# A nanobody interface on a Sphingomonas helix-turn-helix protein

The surface covered by the binder consists of short helical stretches and the loops beside them. It combines exposed arginines, a glycine turn whose backbone is open to hydrogen bonding, and a patch of small nonpolar side chains with a glutamate at its edge. The target is a helix-turn-helix domain-containing protein from Sphingomonas, and the binder is a nanobody of 120 residues. All structures and binding effects described here come from computation, and none has been measured in the laboratory.

Target sequence: MDSNLTMLAALELAVRRIGGQSATARCRGVSQPTVHNWLRKAKKCPPEHVLGMEAASEVSRHDLRPDLYPREDATPTPAAPPLIEQARS

Starting nanobody: DVQLVESGGGLVQPGGSLRLSCAASGDLSGILAMGWYRQAPGKQRELVATINDEGETYYADSVKGRFTISRDNAKNTVYLQMNSLRPEDTAVYYCNALKLIGRGTVRHYWGQGTLVTVSS

Predicted complex (target, then binder):
């Protein structure tokens, strides 16, 4: 009923957006087994990687770790690039 | 320093197929993954598919089995083959590249988007 995104589901989505566990590991400067453990053991993004994962994946810190970054007006508004126009390349 | 140009969008009937292309140019060193996102009017941008520099692919559940992402490294081009299209696939599709730029820092690059309309 509620569209809750669990911390694990947010992490899984972030990893998918980055391109998988190996790409995530290179992105964050950790080993691939470390990323595997985030998914299978911790089942949440580690605190020190939340902001970097947000930057790489565009999955919000508030979804990755709502316990560390409580929602305070985390509207989903801002990230869409300009639609079709190529005015500025 | 990376430029992405999408093409291949258009109007198609439900059940039809369309192939999107994304040509990358500029300094392509350090790209970890490329992918496709889409944004329907009034909705948040959502992941469709990604392909990493090792050729591994990932798909949103809503498109699995219907869409296929692929890459032609010789042309620096990523493709999205979209089959069995549905009206809910209507969106602007954006190409994305994720580039590692020294010391563990990443940058996203986005194309301008190509419109896909699925309507009878």
């Amino acid at each position: 009923m509620d569209s809750n995104l669990t911390m694990l589901a947010a992490l899984e989505l972030a990893v998918r957006r980055i391109g998988g566990q190996s790409a995530t590991a290179r992105c964050r400067g950790v080993s691939q087994p470390t990323v595997h453990n985030w998914l299978r053991k911790a089942k949440k993004c580690p605190p020190e990687h939340v902001l970097g994962m947000e930057a790489a994946s565009e999955v919000s810190r508030h979804d990755l770790r709502p316990d560390l970054y409580p929602r305070e007006d985390a509207t989903p508004t801002p990230a869409a690039p300009p639609l079709i126009e190529q005015a500025r390349s | 320093d990376v430029q992405l140009v999408e093409s291949g969008g258009g109007l198609v009937q439900p059940g039809g197929s369309l192939r999107l292309s994304c040509a990358a140019s500029g300094d392509l060193s350090g790209i970890l993954a490329m992918g496709w996102y889409r944004q329907a009017p009034g909705k948040q941008r959502e992941l469709v598919a990604t392909i990493n520099d090792e050729g591994e692919t990932y798909y949103a559940d809503s498109v699995k089995g219907r869409f296929t992402i692929s890459r032609d490294n010789a042309k620096n081009t990523v493709y999205l083959q979209m089959n069995s299209l549905r009206p809910e696939d209507t969106a602007v599709y954006y190409c994305n590249a994720l580039k590692l730029i020294g010391r563990g820092t990443v940058r996203h690059y986005w194309g301008q988007g190509t419109l896909v309309t699925v309507s009878s």

Residues are numbered sequentially along each chain, without an antibody numbering scheme. In the starting model, the binder's CDR2 lies across target R16, G19 and G20 and forms salt bridges with target R26. CDR1 and CDR3 cover target I18, C27, A55 and A56, while the framework reaches target R16, R17 and E58.

Every change is made in the binder. Each variant is compared with the parent sequence, meaning the best design up to that point, and its changes are carried forward only if it becomes the new parent.

## The nonpolar patch and the glycine turn

The first variant, V106->T, changes a CDR3 valine that rests on target C27 and A56. On first assessment, its predicted binding is about the same, and the parent stays. Threonine keeps the same partners, probably because it has nearly the shape of valine and this arrangement can accommodate its hydroxyl.

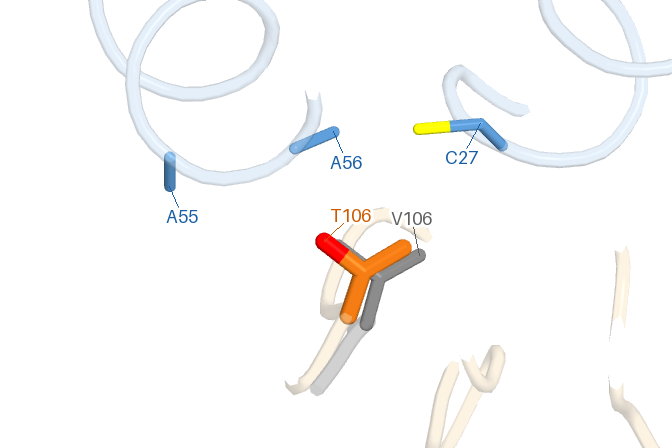
V106->T beside target C27, A55 and A56, with the old side chain in gray, the new one in orange and target residues in blue. Only one of the repeated predictions is pictured each time, with dashes for its possible hydrogen bonds; the text counts only contacts that most of the models share.

Y58->T replaces a CDR2 tyrosine that lies against target R16, G19 and G20. This variant is predicted to be a stronger binder and becomes the parent sequence. Threonine still touches R16 and G19 and adds a hydrogen bond to the R16 backbone. Binder N52 now reaches target A23, and binder E54 and E56 hydrogen-bond to target S22. Removing the ring may let CDR2 settle more closely against the turn.

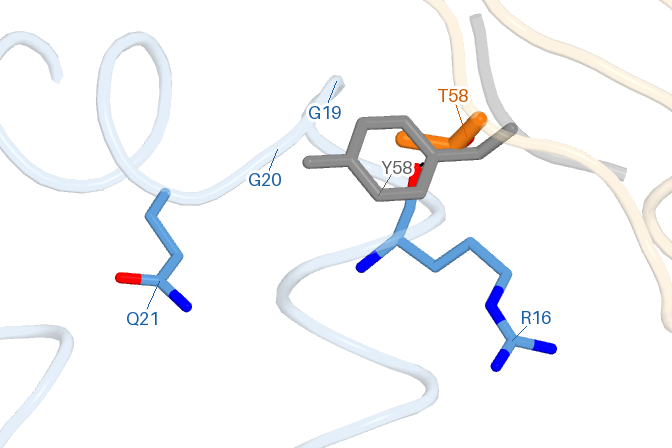
Y58->T with target R16, G19, G20 and Q21.

I31->V + T58->F combines a CDR1 position that has no steady target contact with the threonine just introduced against target R16. Scoring the pair suggests poorer binding, and it is set aside. Phenylalanine covers the same residues as the original tyrosine, but the backbone hydrogen bond disappears, as do the links from binder N52 to target A23 and binder E56 to target S22. This reversal points to the ring, although V31 is not tested alone.

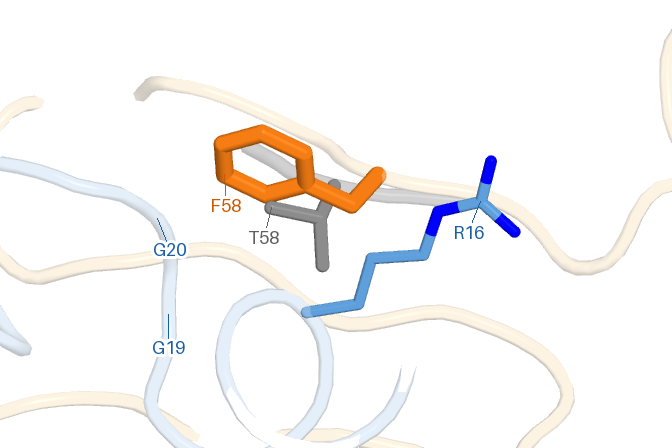
T58->F with target R16, G19 and G20.

E56->K + L98->Y alters the CDR2 glutamate bonded to target S22 and a CDR3 leucine seated on target I18 and A56. In the model, the pair probably lowers affinity sharply, so the parent is retained. No reliable bound arrangement emerges. Lysine brings positive charge toward an arginine-rich surface and tyrosine may crowd the leucine's site, but the two effects cannot be separated.

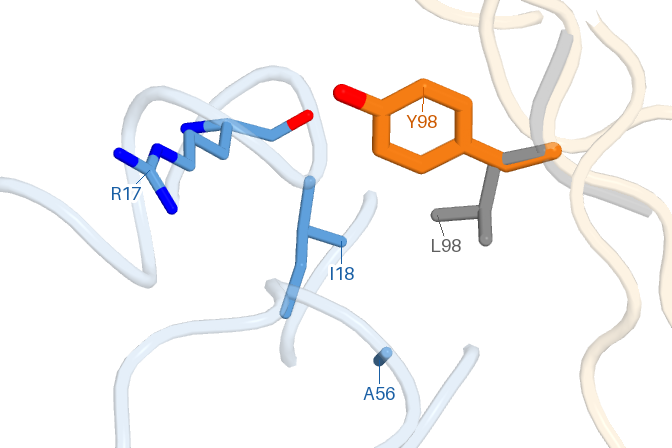
L98->Y, overlaid on the parent's pose, with target R17, I18 and A56.

N52->F + D53->N changes adjacent CDR2 residues. N52 bonds to the backbone of target G19 and touches A23, while D53 forms a salt bridge with target R26. The pair appears to hurt predicted binding severely and is dropped. The model cannot place this variant with confidence. Phenylalanine has no side-chain group to bond to the turn, and asparagine lacks the charge for a salt bridge; either loss could matter.

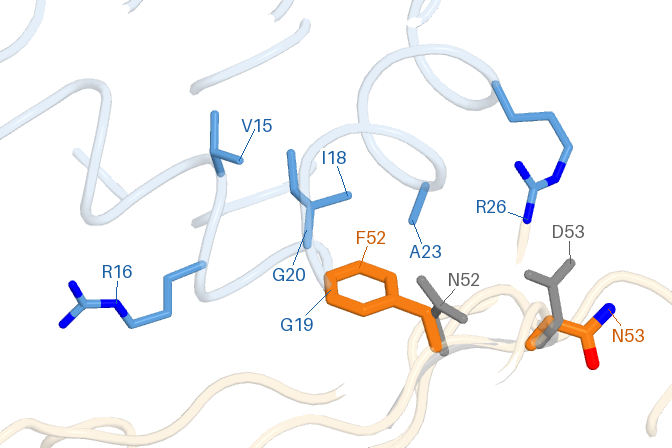
N52->F + D53->N, overlaid on the parent's pose, with the target region around G19, A23 and R26.

T50->N + T58->Q replaces CDR2 threonines that both bond to the backbone of target R16, with T50 also touching R17 and T58 touching G19. The variant is predicted to bind far more strongly and becomes the parent sequence. N50 bonds to the backbones of both R16 and R17, while Q58 gives up the threonine's hydrogen bond and lies along R16 and G19. An amide plausibly suits the exposed backbone carbonyls at a helix end, though the gain belongs to the pair.

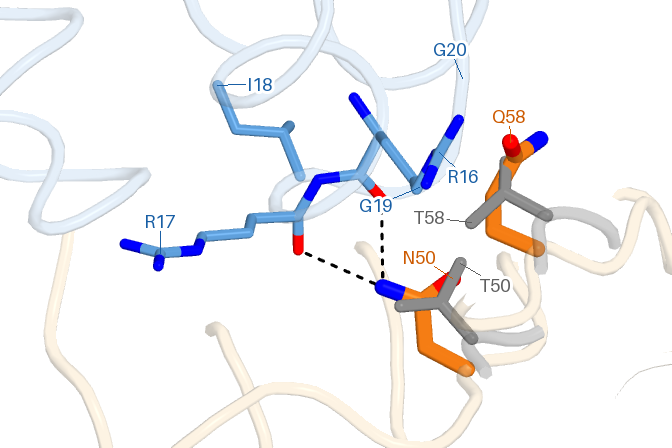
T50->N + T58->Q with target R16 through G20.

## The surface around target R26, C27 and A56

L32->V + H108->N changes a CDR1 leucine on target C27 and a CDR3 histidine bonded to the backbones of target A55 and A56. Scoring suggests essentially unchanged binding, and neither change is kept. V32 touches both A23 and C27, N108 retains only the bond to A55, and binder V106 regains contact with C27. Small gains and losses may cancel.

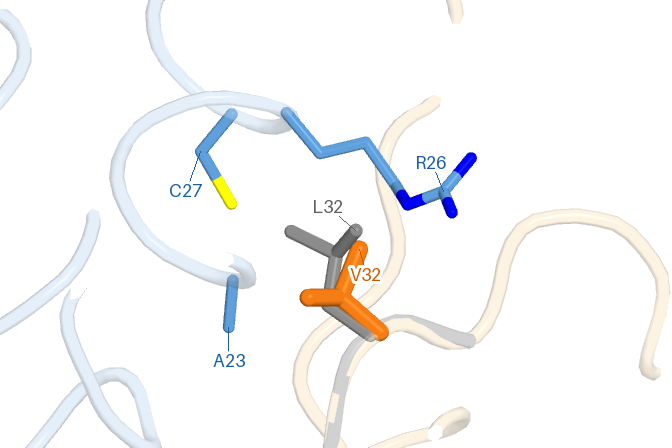
L32->V with target A23, R26 and C27.

E54->H + L100->M replaces a CDR2 glutamate, which bonds to target S22 and pairs with R26, and a CDR3 leucine that only grazes target R26 and C27. According to the model, the pair probably raises affinity, and it becomes the parent sequence. H54 lies against R26 and hydrogen-bonds to it, M100 settles onto R26 and C27, and binder L32 gains contact with target A23. The longer, flexible methionine may fill space that leucine leaves open. The salt bridge from position 54 is evidently dispensable in this combination.

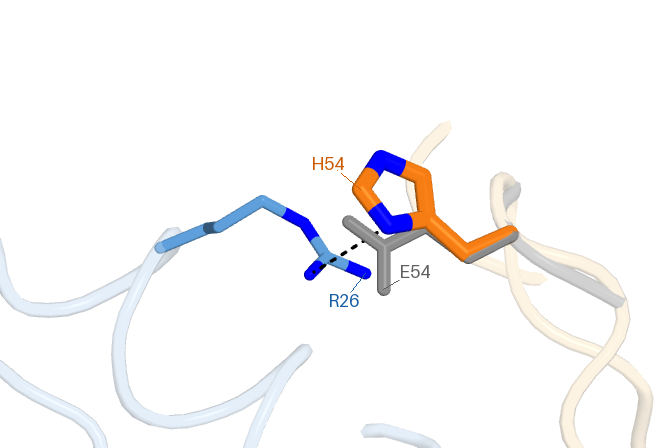
E54->H with target R26, the earlier binder overlaid on the variant's pose.

I31->V + T105->L involves CDR1 and CDR3 residues that make no lasting contact with the target. The pair appears neutral for predicted binding, and the parent stands. Neither replacement engages the target, which is the likely explanation. The result also supports the view that F58 caused the earlier loss when paired with V31.

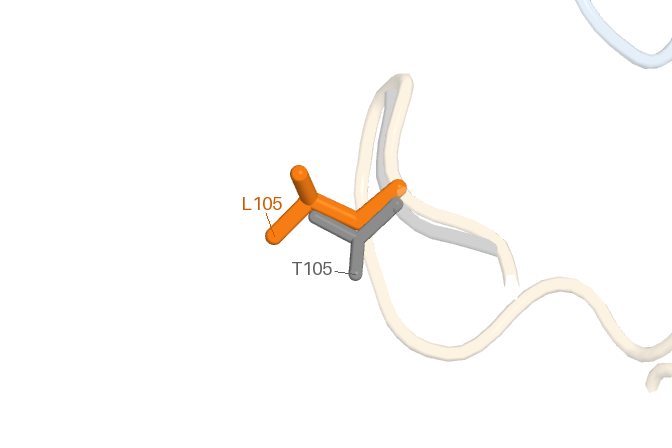
T105->L, with no target residue near enough to be drawn.

V106->T + H108->N revisits CDR3, where V106 now rests on target A55 and A56, and H108 bonds to the A56 backbone and touches target E58. This variant is predicted to be a much weaker binder and is discarded. It has no dependable bound pose. Both changes were tolerated in earlier variants, so the cause could be their combination or the altered setting.

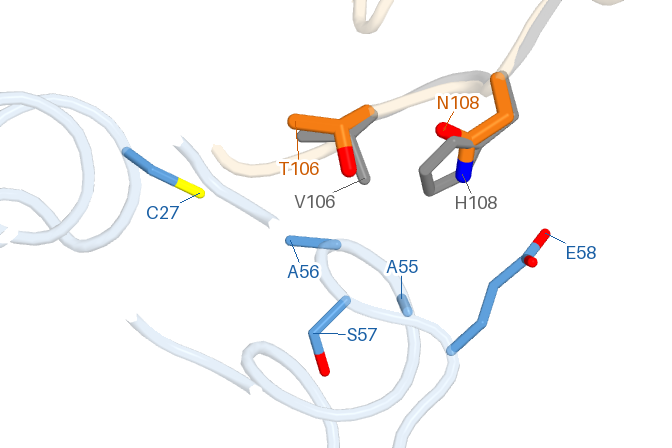
V106->T + H108->N, overlaid on the parent's pose, with target C27 and A55 through E58.

Y59->F + L98->D changes a CDR2 tyrosine that brushes target R16 and the leucine on target I18 and A56. Scoring suggests that binding stays about level, and the parent is kept. F59 remains peripheral, and D98 only skims R17 and A56. Binder L32 loses target C27, binder V106 loses target A55, and binder H108 exchanges its hydrogen bond to A56 for simple contact. These losses do not explain the neutral result, although a negative charge near R17 might compensate.

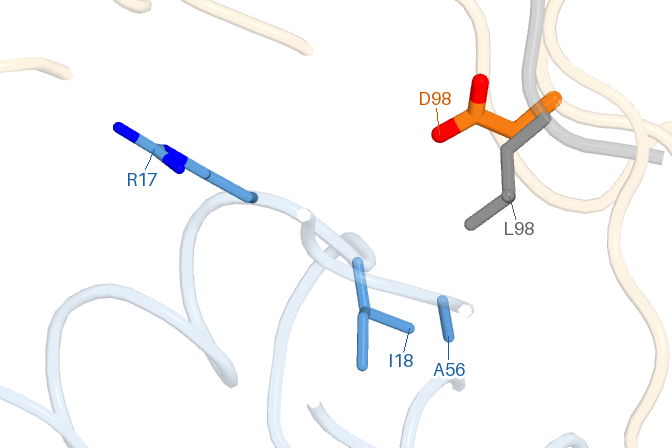
L98->D with target R17, I18 and A56.

V106->T is next made alone, replacing the valine on target A55 and A56. The model indicates that it probably reduces affinity greatly, and valine stays. No convincing complex forms, so this change suffices to account for the loss seen when it was paired with N108. It was neutral in the starting design, where the valine touched C27 and A56. Its present seat on the alanines may leave a hydroxyl without a partner, and the contrast shows that tolerance can depend on the parent.

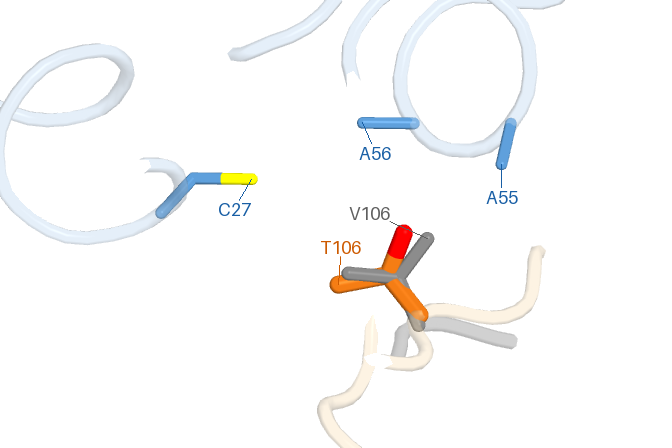
V106->T, overlaid on the parent's pose, with target C27, A55 and A56.

## The CDR2 rim and the neighbouring loops

E56->D shortens the CDR2 glutamate that hydrogen-bonds to target S22. The change appears to weaken predicted binding and is not adopted. Aspartate keeps both the charge and the bond, so the contacts offer no clear explanation. The shorter side chain may reach the serine with less favorable geometry.

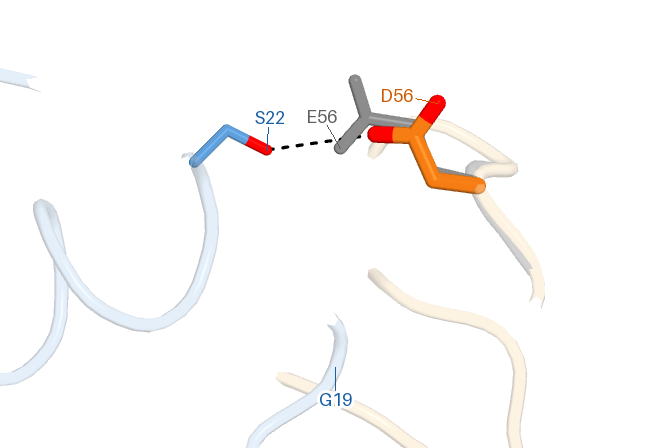
E56->D with target G19 and S22.

L32->Y + E56->L replaces the leucine on target A23 and C27 together with the same glutamate at target S22. The variant is expected to bind far more weakly than the parent sequence, which is retained. Its position on the target is left uncertain. Tyrosine may be too large for the site, and leucine cannot hydrogen-bond to the serine; either or both may be responsible.

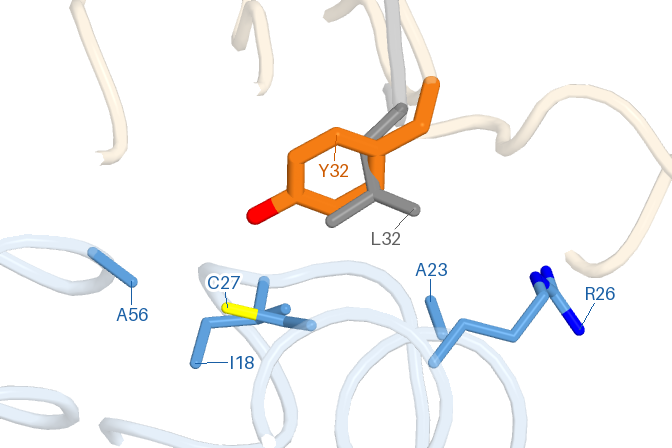
L32->Y, overlaid on the parent's pose, with target I18, A23, R26, C27 and A56.

A33->D + N52->F changes a CDR1 alanine at the fringe of target I18 and the asparagine bonded to the target G19 backbone. Scoring suggests much poorer binding, and the pair is dropped. Again the model finds no trustworthy pose. Both variants containing F52 behave this way, which casts suspicion on the ring, but a charge placed beside I18 could also be costly.

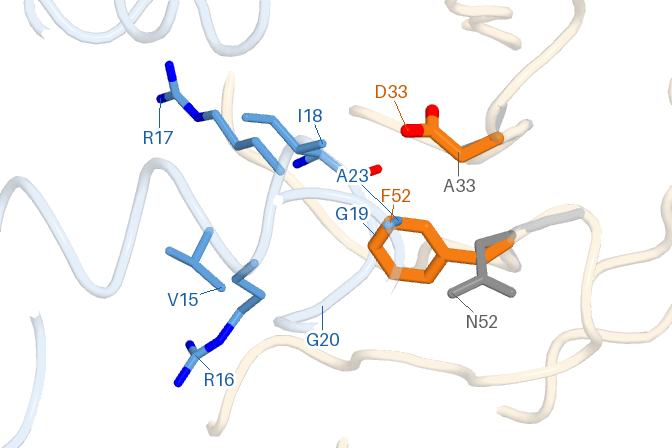
A33->D + N52->F, overlaid on the parent's pose, with target V15 through G20 and A23.

M100->L + H108->N alters the methionine on target R26 and C27 and the histidine at target A56 and E58. By the model's estimate, the pair probably lowers affinity substantially, and the parent stays. The binder shifts, leaving L100 in faint contact with A55 and A56 and N108 in faint contact with R26, while binder L32 loses target A23. The original residues may jointly hold CDR3 in register.

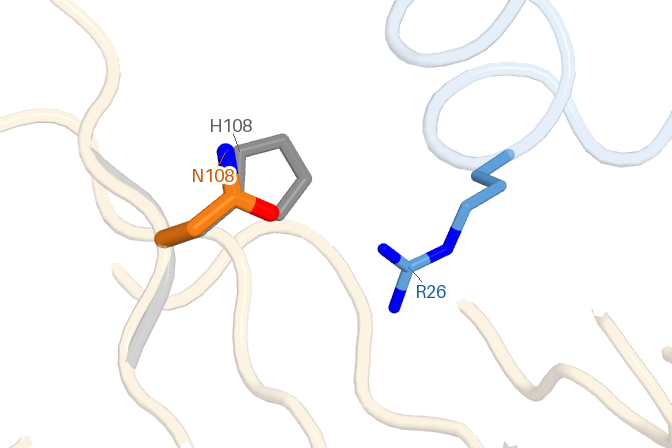
H108->N with target R26, the earlier binder overlaid on the variant's pose.

L32->V + H108->I changes the leucine on target A23 and C27 and the histidine bonded to the target A56 backbone. The pair appears to reduce predicted binding and is not carried forward. V32 keeps the leucine's partners, while I108 touches E58 but cannot make the hydrogen bond. Binder L98 loses target A56, and binder V106 moves from target A55 toward C27. The missing bond is a plausible cause, although it is not isolated.

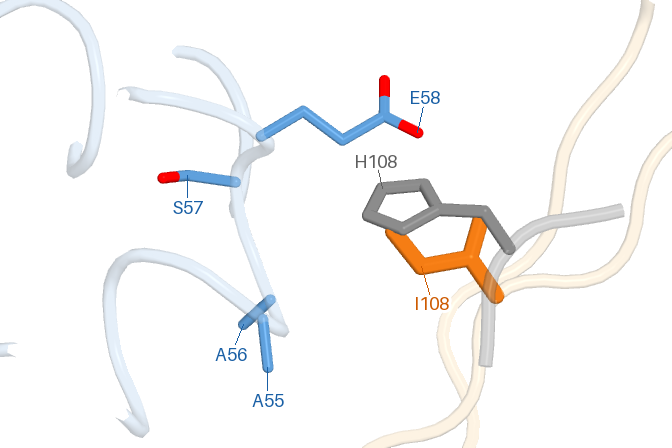
H108->I with target A55, A56, S57 and E58.

Q58->M + Y109->W replaces the glutamine along target R16, G19 and G20 and a CDR3 tyrosine with no persistent target contact. This variant is predicted to be a far weaker binder and is set aside. M58 covers the same residues, W109 stays clear of the target, and binder M100 loses target C27. So small a difference in contacts does not account for the size of the loss.

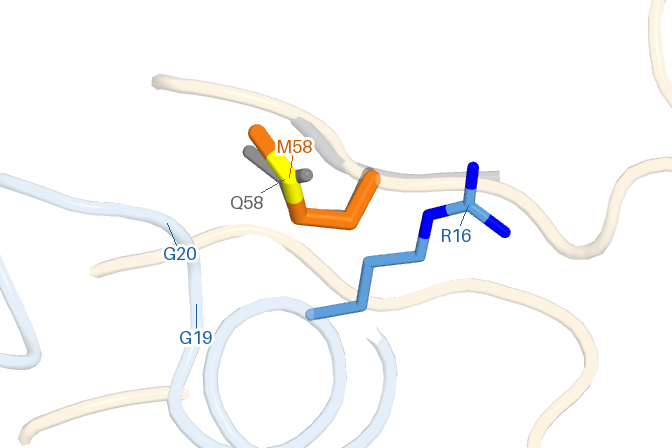
Q58->M with target R16, G19 and G20.

H54->D + Q58->N changes the histidine on target R26 and the same glutamine along the turn. Scoring suggests poorer binding, so the parent remains. D54 forms a salt bridge with R26, N58 bonds to the target G19 backbone, and binder D54 and N52 both bond to target S22. However, binder L32, L98 and M100 lose target A23, A56 and C27, respectively. The new polar bonds may come at the expense of nonpolar packing.

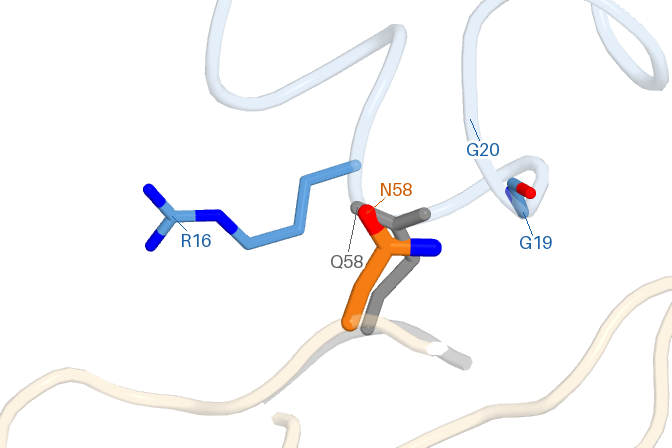
H54->D + Q58->N with target R16, G19 and G20.

## What the target wants from a binder

The best design carries T50->N + E54->H + Y58->Q + L100->M relative to the start. It is predicted to bind far better than the starting nanobody, and its interface is modelled with confidence.

Final nanobody: DVQLVESGGGLVQPGGSLRLSCAASGDLSGILAMGWYRQAPGKQRELVANINDHGETQYADSVKGRFTISRDNAKNTVYLQMNSLRPEDTAVYYCNALKMIGRGTVRHYWGQGTLVTVSS

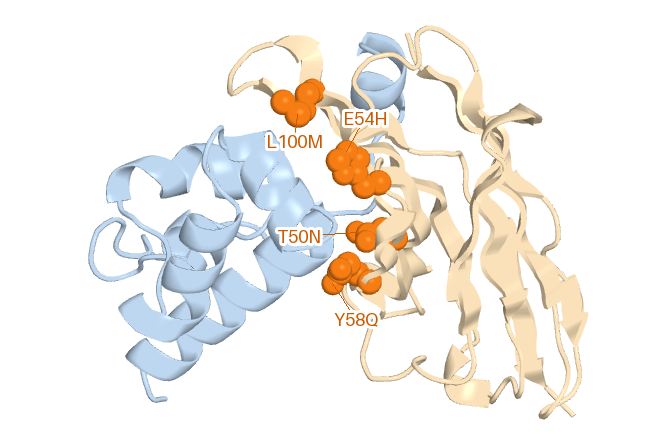
The final complex, with the target in pale blue, the binder in pale orange and side chains that differ from the start as orange spheres.

Along the target's glycine turn, the predictions favor polar side chains without aromatic rings. Binder N50 and N52 bond to the backbone of target R16, R17 and G19, with Q58 lying alongside. At target R26 they favor the charge of binder D53 together with the ring of H54, and at target S22 the full length of binder E56. In the framework, L47 covers target R16 and R17 and R45 pairs with target E58, though neither is varied. Binder K64 sits near the like charge of target R16, a possible liability that also remains untested.

On the nonpolar patch, the predictions favor aliphatic or flexible hydrophobic residues: binder L32 on target A23 and C27, M100 on target R26 and C27, and V106 on target A55 and A56, with H108 bonding to the A56 backbone. Binder L98 covers target I18 and A56 but appears less strictly required, and positions 31, 59 and 105 tolerate the changes tried.

The clearest changes to avoid in the final design are threonine at binder position 106 and aspartate at 56, since each lowers predicted binding on its own. Aromatic residues at 32, 52, 58 and 98, and loss of the hydrogen bond from 108, also accompany poorer predictions, though much of that evidence comes from paired changes. Overall, the predictions favor hydrogen bonds to the target's exposed backbone, provided that the neighbouring nonpolar contacts stay in place.